Engineer: The target is the SKP1-like protein from Acorus: MSVNNTAIITLKSSDGEEFDVPREVALMSVTVRNLMEDDYDKKTIPLYNVESRVLAKVIEYCKRHCPATTTTTNSSEAMTEEEKKKQEEELEAWDNEFVNMDNDQLFIVINAANYMAVQGLMDVACRRVADRIRELSVEEVREVFGIENDFTEEEEAQLRRENKWAFQ

The starting binder is a nanobody, numbered sequentially along its chain: EVQLVESGGGLVQPGGSLTLSCAASGSISNILFTAWYRQAPGKKRELVAEIYQRGSTVYMDSVKGRFTISRDNAKNSVYLQMNSLRAEDTAVYYCAAVDQTPSRRFKVHWGQGTLVTVSS

Folding the sequences together gives this model.
């Protein structure tokens, strides 16, 4: 249950879809917070660089992480240390599953999170990318991360010479 | 094109310290995160430490409390402070920087590596 008098803010995607969210959820985006401070009466915040599909994903992340909209206990002061640790583990697991998506989706999510300044989502998504590349050779990175405008044979040979310790 | 240069490796006794640096040169792009990896002869490469755009960090378990990754944006450099070094830390250390390209891809830039040898 939201705090009384919680306002609803409409976020409008670049392709025109509108999402009504609690004010507290919208404020998790520093970009939205700044736009609201510039226009006190504005109830519809247009986001010209965020398409509806990824805006929905960003909103989903913000709702899960917003204390005012979560359905956890109604007081953090009532929780033991063991219960707090369990909640943290559940949130981390949720985050990991939330960004369990292909690289094209991760790219889009990272761009949207950066534009909207939702830093927690940025960190979680970037961690997912780092996890994917830690054990890959240059060849395996190309397979995982796509190959549009990839290295030519000459560029790949140069990369191998410059990084021969990584390719032994 | 972005190039990464690692430095600071060398021979050190167990319990000693080294500071590795990773300096970016060449054309500049927005870096999402930088990470240190290491690879010992005959072993798979490991992720040692990461630093993200916001400055948060992650470490592998065996180096927590001993290694610190940090960033100096003015020098376009990332550092790995390695304390209480052990023989098992012997490896070639390399940095990687991940950025975004206009073609909607992640590009991974690798350095050439710097050798750290921990031996008495």
């Amino acid at each position: 249950m939201s705090v009384n008098n919680t306002a609803i803010i409409t976020l409008k995607s670049s392709d025109g879809e509108e999402f009504d969210v609690p004010r507290e959820v919208a404020l998790m985006s520093v970009t939205v917070r700044n736009l609201m401070e510039d226009d006190y009466d504005k109830k519809t915040i247009p986001l010209y660089n965020v398409e509806s599909r990824v805006l929905a994903k960003v909103i989903e992340y913000c709702k899960r992480h917003c204390p005012a909209t979560t359905t956890t206990t109604n007081s953090s002061e009532a929780m033991t240390e063991e219960e707090k640790k369990k909640q943290e583990e559940e949130l981390e697991a949720w985050d990991n599953e939330f960004v369990n998506m292909d690289n094209d989706q991760l790219f889009i999510v990272i761009n949207a999170a950066n534009y909207m300044a939702v830093q927690g989502l940025m960190d979680v998504a970037c961690r997912r990318v780092a996890d994917r590349i830690r054990e890959l050779s240059v060849e395996e990175v190309r397979e995982v991360f796509g190959i549009e405008n990839d290295f030519t044979e000459e560029e790949e040979a140069q990369l191998r010479r410059e990084n021969k310790w990584a390719f032994q | 094109e972005v190039q990464l240069v690692e430095s600071g490796g060398g021979l050190v006794q167990p319990g000693g310290s080294l500071t590795l640096s990773c300096a970016a040169s060449g054309s500049i792009s927005n870096i999402l995160f930088t990470a240190w990896y290491r690879q010992a002869p005959g072993k798979k490469r490991e992720l040692v430490a990461e630093i993200y755009q916001r400055g948060s960090t992650v470490y592998m378990d065996s180096v927590k409390g001993r290694f610190t990754i940090s960033r100096d944006n003015a020098k376009n450099s990332v550092y790995l402070q390695m304390n209480s070094l052990r023989a098992e830390d012997t490896a070639v250390y390399y940095c990687a920087a991940v950025d975004q390209t206009p073609s909607r891809r992640f590009k991974v830039h690798w350095g050439q590596g710097t050798l750290v040898t921990v031996s008495s």

All structures and binding outcomes here are computed predictions rather than measurements.

What does Phe106Arg, in the binder's CDR3, do to binding?

Analyst: It is predicted to impair binding. Phe106 rests against the target's Asn103, Leu106, Phe107, Ile110, Val129 and Phe145, a mostly hydrophobic, helical surface. With arginine, the binder cannot be placed reliably. A charged group is probably a poor replacement for an aromatic ring among those side chains, so the starting design remains the current lead.

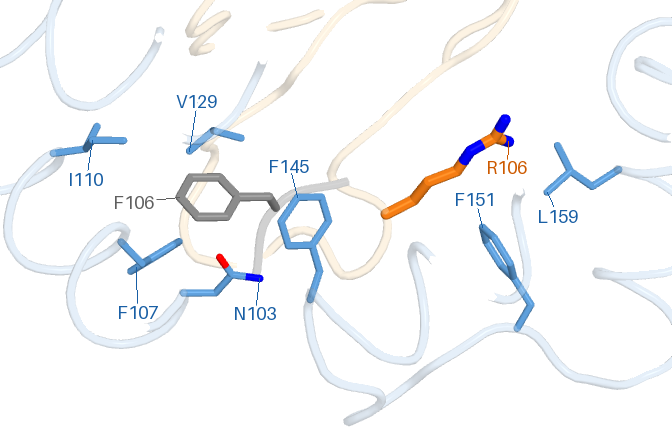
Phe106Arg, with the old side chain gray, the new one orange and target residues blue, including Phe107, Ile110, Val129 and Phe145. Here and below, any dashes link polar atoms that lie close in one sampled model; a bond that most other predictions lack is treated as absent in the text.

Engineer: What happens when the binder carries Arg104Phe, in the same loop?

Analyst: Predicted binding stays about level. Arg104 lies against the target's Phe107, whereas phenylalanine meets a target loop at Gly146, Ile147 and Glu148. The exchange of contacts seems roughly even, and the current lead keeps arginine.

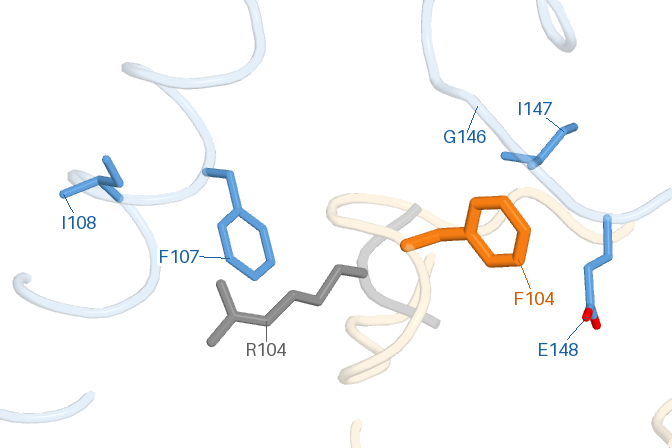
Arg104Phe, with target residues Phe107, Gly146, Ile147 and Glu148.

Engineer: Is Leu32Asp, in CDR1, an upgrade?

Analyst: No, it is predicted to be a large downgrade. The binder's Leu32 sits against the target's Ile110 and Cys126, and the aspartate variant has no trustworthy pose. Aspartate is shorter and charged, so it likely gives up nonpolar packing while being costly to remove from water. Leucine stays.

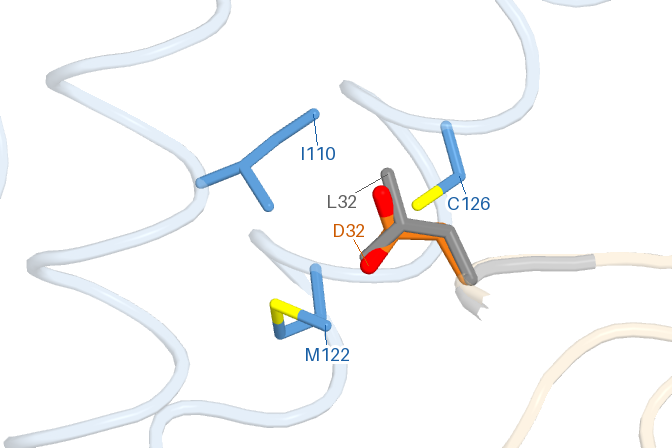
Leu32Asp, with target residues Ile110, Met122 and Cys126.

Engineer: Explain what Arg54Ser, in CDR2, does to binding.

Analyst: It greatly enhances predicted binding. Arginine leans on the target's Gln119. Serine keeps that contact and adds a hydrogen bond to the target's Asp123, and the binder shifts its position. Arginine might look like the natural partner for an aspartate, but a short side chain with a hydroxyl appears to suit the geometry better. This variant becomes the current lead.

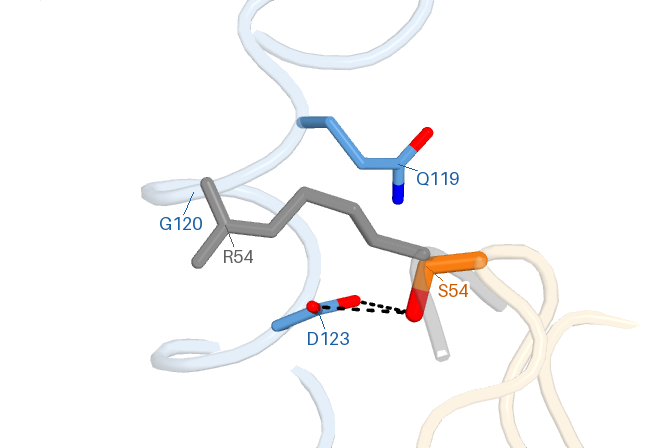
Arg54Ser, with target residues Gln119, Gly120 and Asp123.

Engineer: What happens to binding with Leu32Glu?

Analyst: It is expected to deteriorate sharply. Where leucine fits against the target's Ile110 and Cys126, glutamate leaves the binder without a dependable placement. It reaches farther than aspartate yet also fares badly, which suggests that the trouble is negative charge on a nonpolar patch. The current lead retains Leu32.

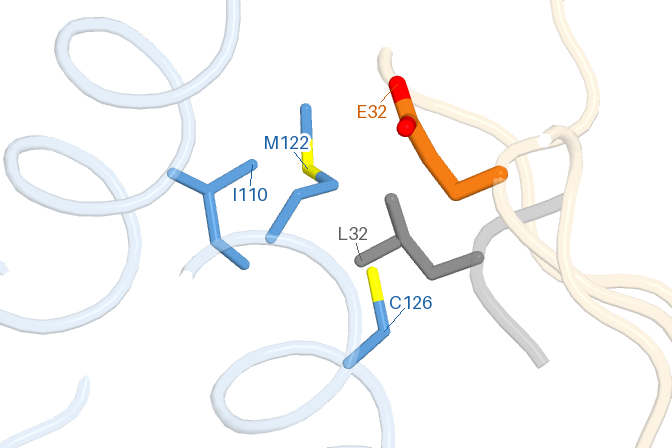
Leu32Glu, with target residues Ile110, Met122 and Cys126.

Engineer: Is Ser54Gln an upgrade?

Analyst: No, the prediction is a steep downgrade. Glutamine still touches the target's Gln119 and even hydrogen bonds to it, but serine's bond to the target's Asp123 is gone. Hydrogen bonds are apparently not interchangeable here, or the longer side chain is harder to accommodate. Ser54 stays.

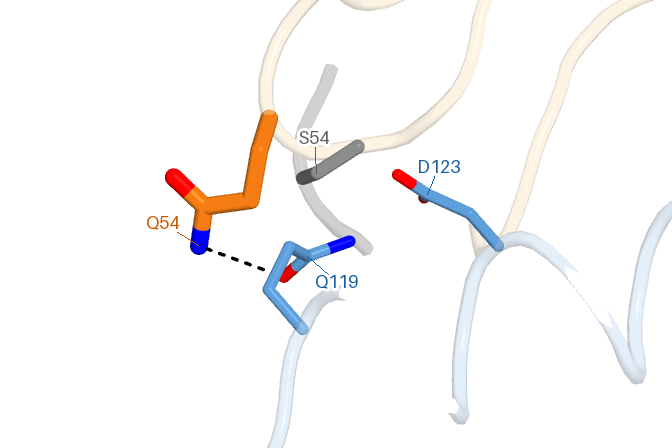
Ser54Gln, with target residues Gln119 and Asp123.

Engineer: What does Gln100Tyr, in CDR3, do to binding?

Analyst: It leaves modelled binding essentially unchanged. Both side chains lie against the target's Phe107 and Asn111 and hydrogen bond to that asparagine. The ring finds no new partner, which may be why it brings no gain. The substitution is not carried forward.

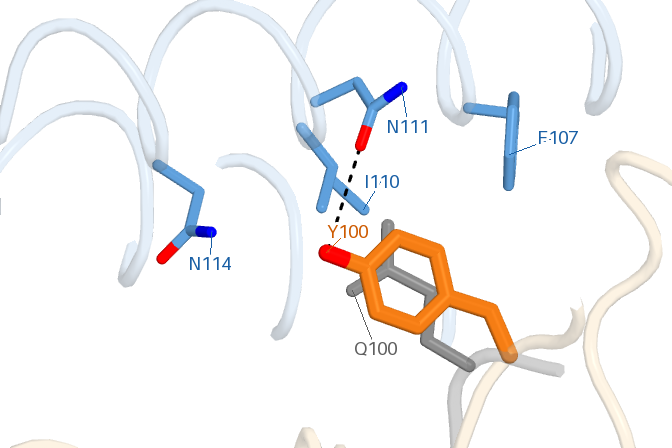
Gln100Tyr, with target residues Phe107, Ile110, Asn111 and Asn114.

Engineer: What happens when CDR2 carries Ser56Asn?

Analyst: Binding is expected to stay level. In the current lead, Ser56 only grazes the target's Asp123 and Arg127. Asparagine forms a hydrogen bond to that aspartate as the binder repositions. A new hydrogen bond often just replaces one with water, which could account for the tie. The current lead keeps Ser56.

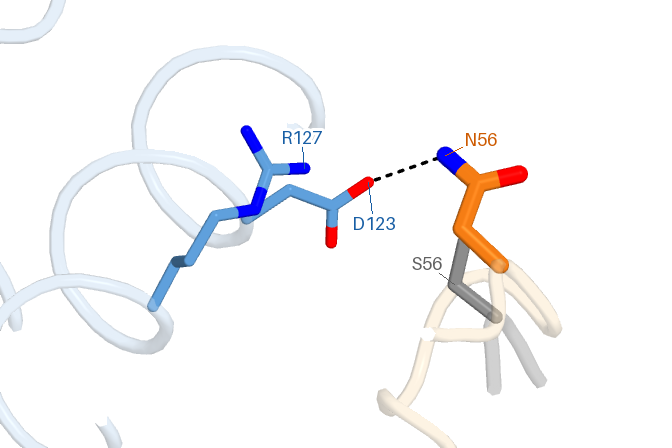
Ser56Asn, with target residues Asp123 and Arg127.

Engineer: Is Ser54Lys an upgrade?

Analyst: No, it is a large predicted downgrade. Serine engages the target's Gln119 and Asp123, while lysine yields no convincing arrangement of the complex. As with arginine and glutamine, a long side chain seems unable to do serine's job, even with a charge opposite to the aspartate's. Serine is retained.

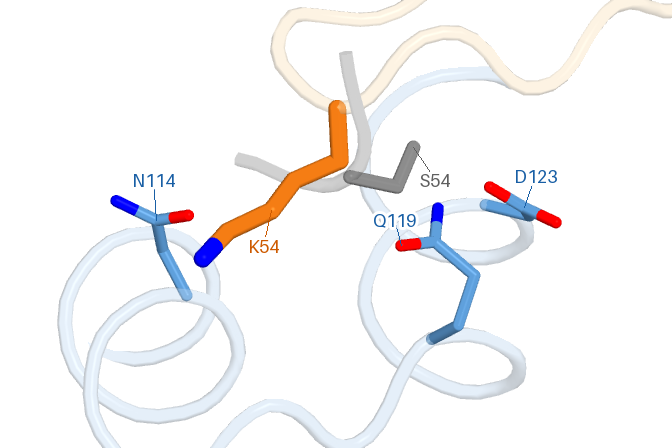
Ser54Lys, with target residues Asn114, Gln119 and Asp123.

Engineer: Explain the effect of Arg104Ser on binding.

Analyst: It impairs computed binding. Serine touches the target's Phe107 just as arginine does, though the pose moves, so the contacts alone do not explain the loss. Since phenylalanine is tolerated at this binder position, serine may simply be too small. Arg104 stays.

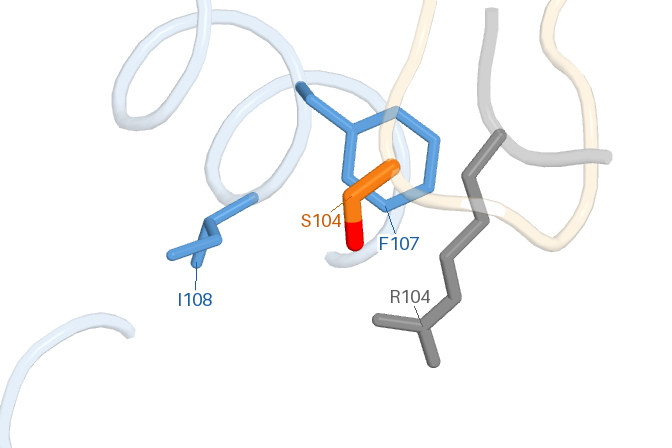
Arg104Ser, with target residues Phe107 and Ile108.

Engineer: What happens when the binder carries Gln100Met?

Analyst: Binding is predicted to improve. Methionine gives up glutamine's hydrogen bond to the target's Asn111, keeps contact with its Phe107 and reaches its Ile110. The binder also resettles, bringing its Pro102 against the target's Leu159. A flexible, nonpolar side chain plausibly suits this hydrophobic helix face better than an amide does. This variant, with Ser54 and Met100, becomes the current lead.

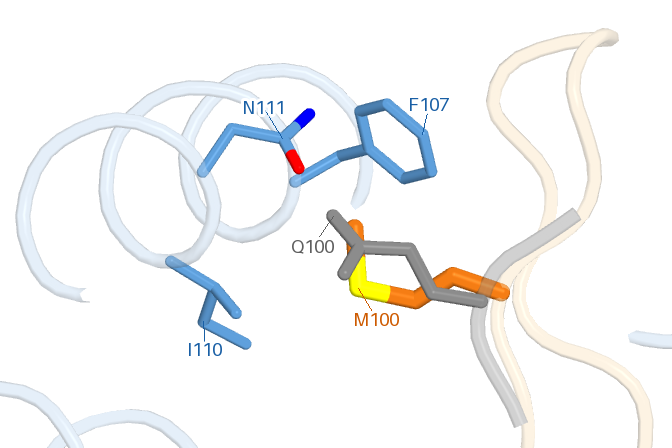
Gln100Met, with target residues Phe107, Ile110 and Asn111.

Engineer: On that background, is Ser54Arg an upgrade?

Analyst: No, it is modelled as a downgrade. Arginine still meets the target's Gln119 but lacks the hydrogen bond to its Asp123. The pose changes too, and the binder's Pro102 leaves the target's Leu159. The preference for serine thus holds alongside Met100, and the current lead is unchanged.

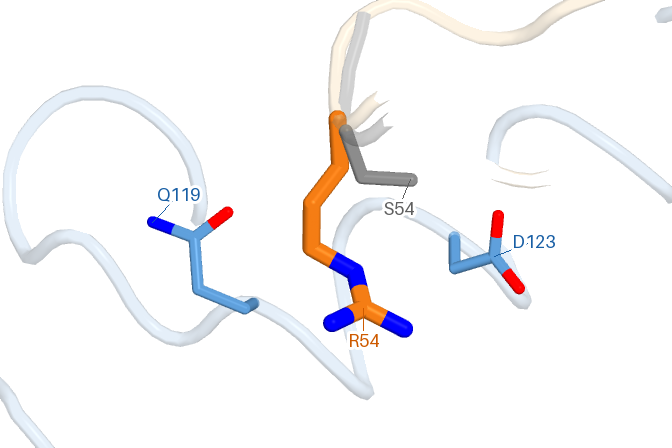
Ser54Arg, with target residues Gln119 and Asp123.

Engineer: What does Lys107Gly, in the binder's CDR3, do to binding?

Analyst: It is predicted to enhance binding. Lysine only brushes the target's Phe145, and glycine makes no consistent contact, so the gains appear to lie elsewhere. As the pose adjusts, the binder's Arg45 and Arg105 form hydrogen bonds to the target backbone at Ile133 and Val144, respectively. The binder's His109 also meets the target's Glu148, although its Pro102 loses the target's Leu159.

Removing a long side chain, or adding glycine's backbone freedom, may let the loop settle more favorably. This variant is now the current lead.

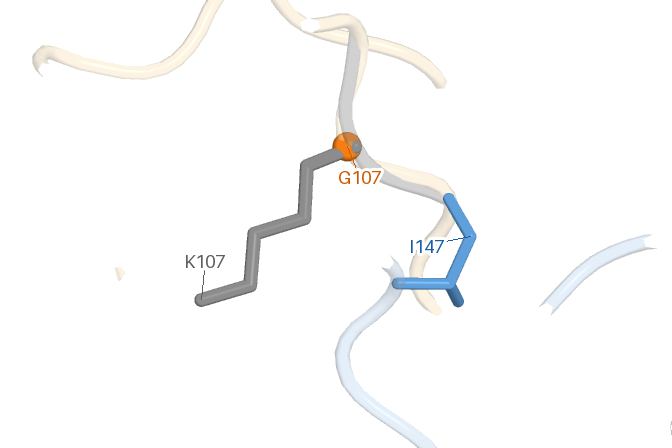
Lys107Gly, with target residue Ile147.

Engineer: What happens to binding with Arg104Glu?

Analyst: It is expected to hold about steady. Glutamate lies against the target's Phe107 as arginine does, while a contact the current lead makes between its Val98 and the target's Ile133 disappears. Tolerance of a charge reversal suggests that positive charge matters little here. Arg104 is kept.

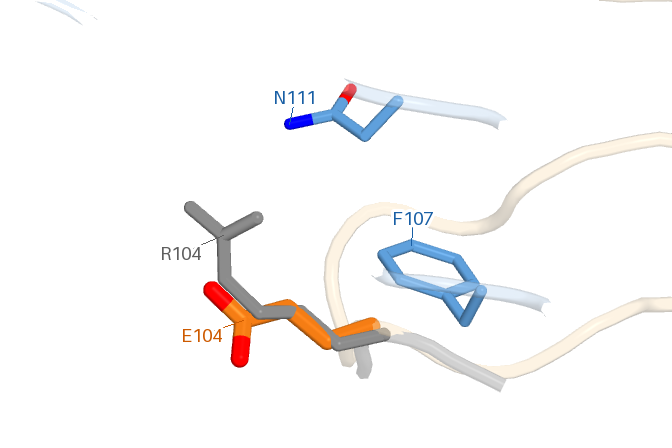
Arg104Glu, with target residues Phe107 and Asn111.

Engineer: Is Met100Tyr an upgrade?

Analyst: No, a predicted downgrade. In the current lead, methionine touches the target's Phe107, Ile110 and Asn111. Tyrosine keeps the first two and hydrogen bonds to the target's Asn114. However, the binder's Val98 parts from the target's Ile133, and its Arg105 loses the bond to the target's Val144 backbone. The rigid ring may fit less easily, consistent with tyrosine only matching glutamine earlier. Met100 stays.

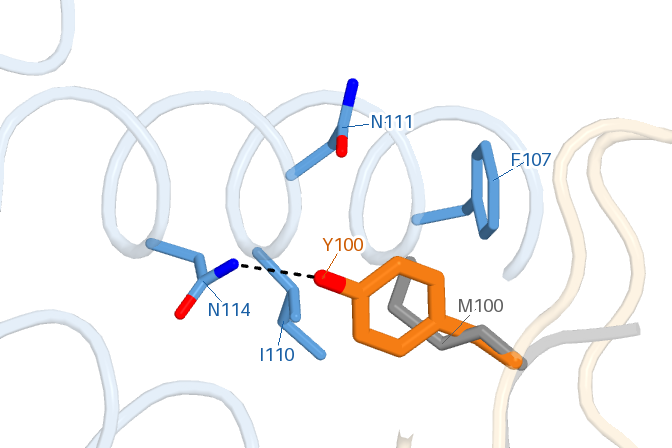
Met100Tyr, with target residues Phe107, Ile110, Asn111 and Asn114.

Engineer: Explain what Arg104Gln does to binding.

Analyst: It leaves predicted binding about the same. Glutamine preserves the contact with the target's Phe107. The binder's Val98, Arg105 and His109 lose their respective contacts with the target's Ile133, Val144 and Glu148, and it is unclear why that costs so little. The substitution is not adopted.

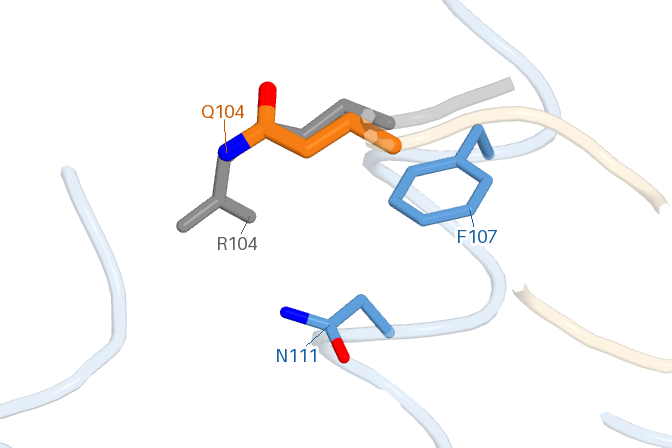
Arg104Gln, with target residues Phe107 and Asn111.

Engineer: Which variant ranks highest overall?

Analyst: The one combining Arg54Ser, Gln100Met and Lys107Gly. Its interface is modelled with confidence, and it is predicted to bind far better than the starting design.

Its sequence is: EVQLVESGGGLVQPGGSLTLSCAASGSISNILFTAWYRQAPGKKRELVAEIYQSGSTVYMDSVKGRFTISRDNAKNSVYLQMNSLRAEDTAVYYCAAVDMTPSRRFGVHWGQGTLVTVSS

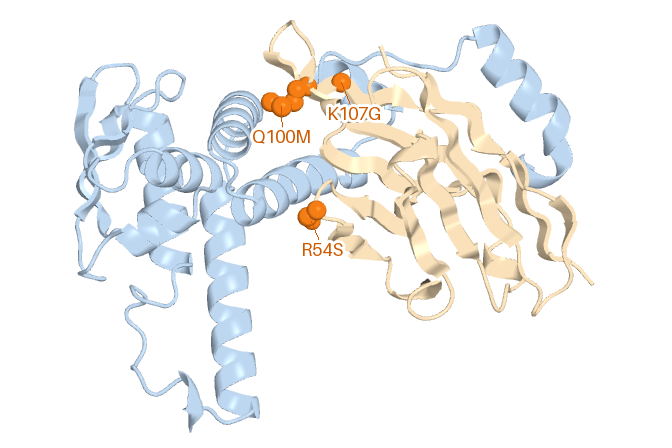
The final complex, with the target pale blue, the binder pale orange and the substituted positions Ser54, Met100 and Gly107 as orange spheres.

Engineer: What does this target want from a binder?

Analyst: The predictions favor nonpolar side chains against its hydrophobic helices. In the binder, that means an aromatic Phe106 among the target's Phe107, Ile110, Val129 and Phe145, Leu32 against the target's Ile110 and Cys126, and a flexible methionine at position 100 rather than glutamine or tyrosine. The binder's Phe33, Tyr52 and Val108 extend the packing, though no variant tests them.

Beside the target's Asp123, they favor a small hydrogen bond donor, serine, at binder position 54. Glycine is preferred to lysine at binder position 107, apparently for the contacts it allows elsewhere. Binder position 104 accepts larger side chains of varied charge, and position 56 takes serine or asparagine about equally.

The binder substitutions to avoid are acidic residues at 32, arginine at 106, long side chains at 54 and serine at 104. An added hydrogen bond or an opposite charge nearby does not by itself ensure better predicted binding.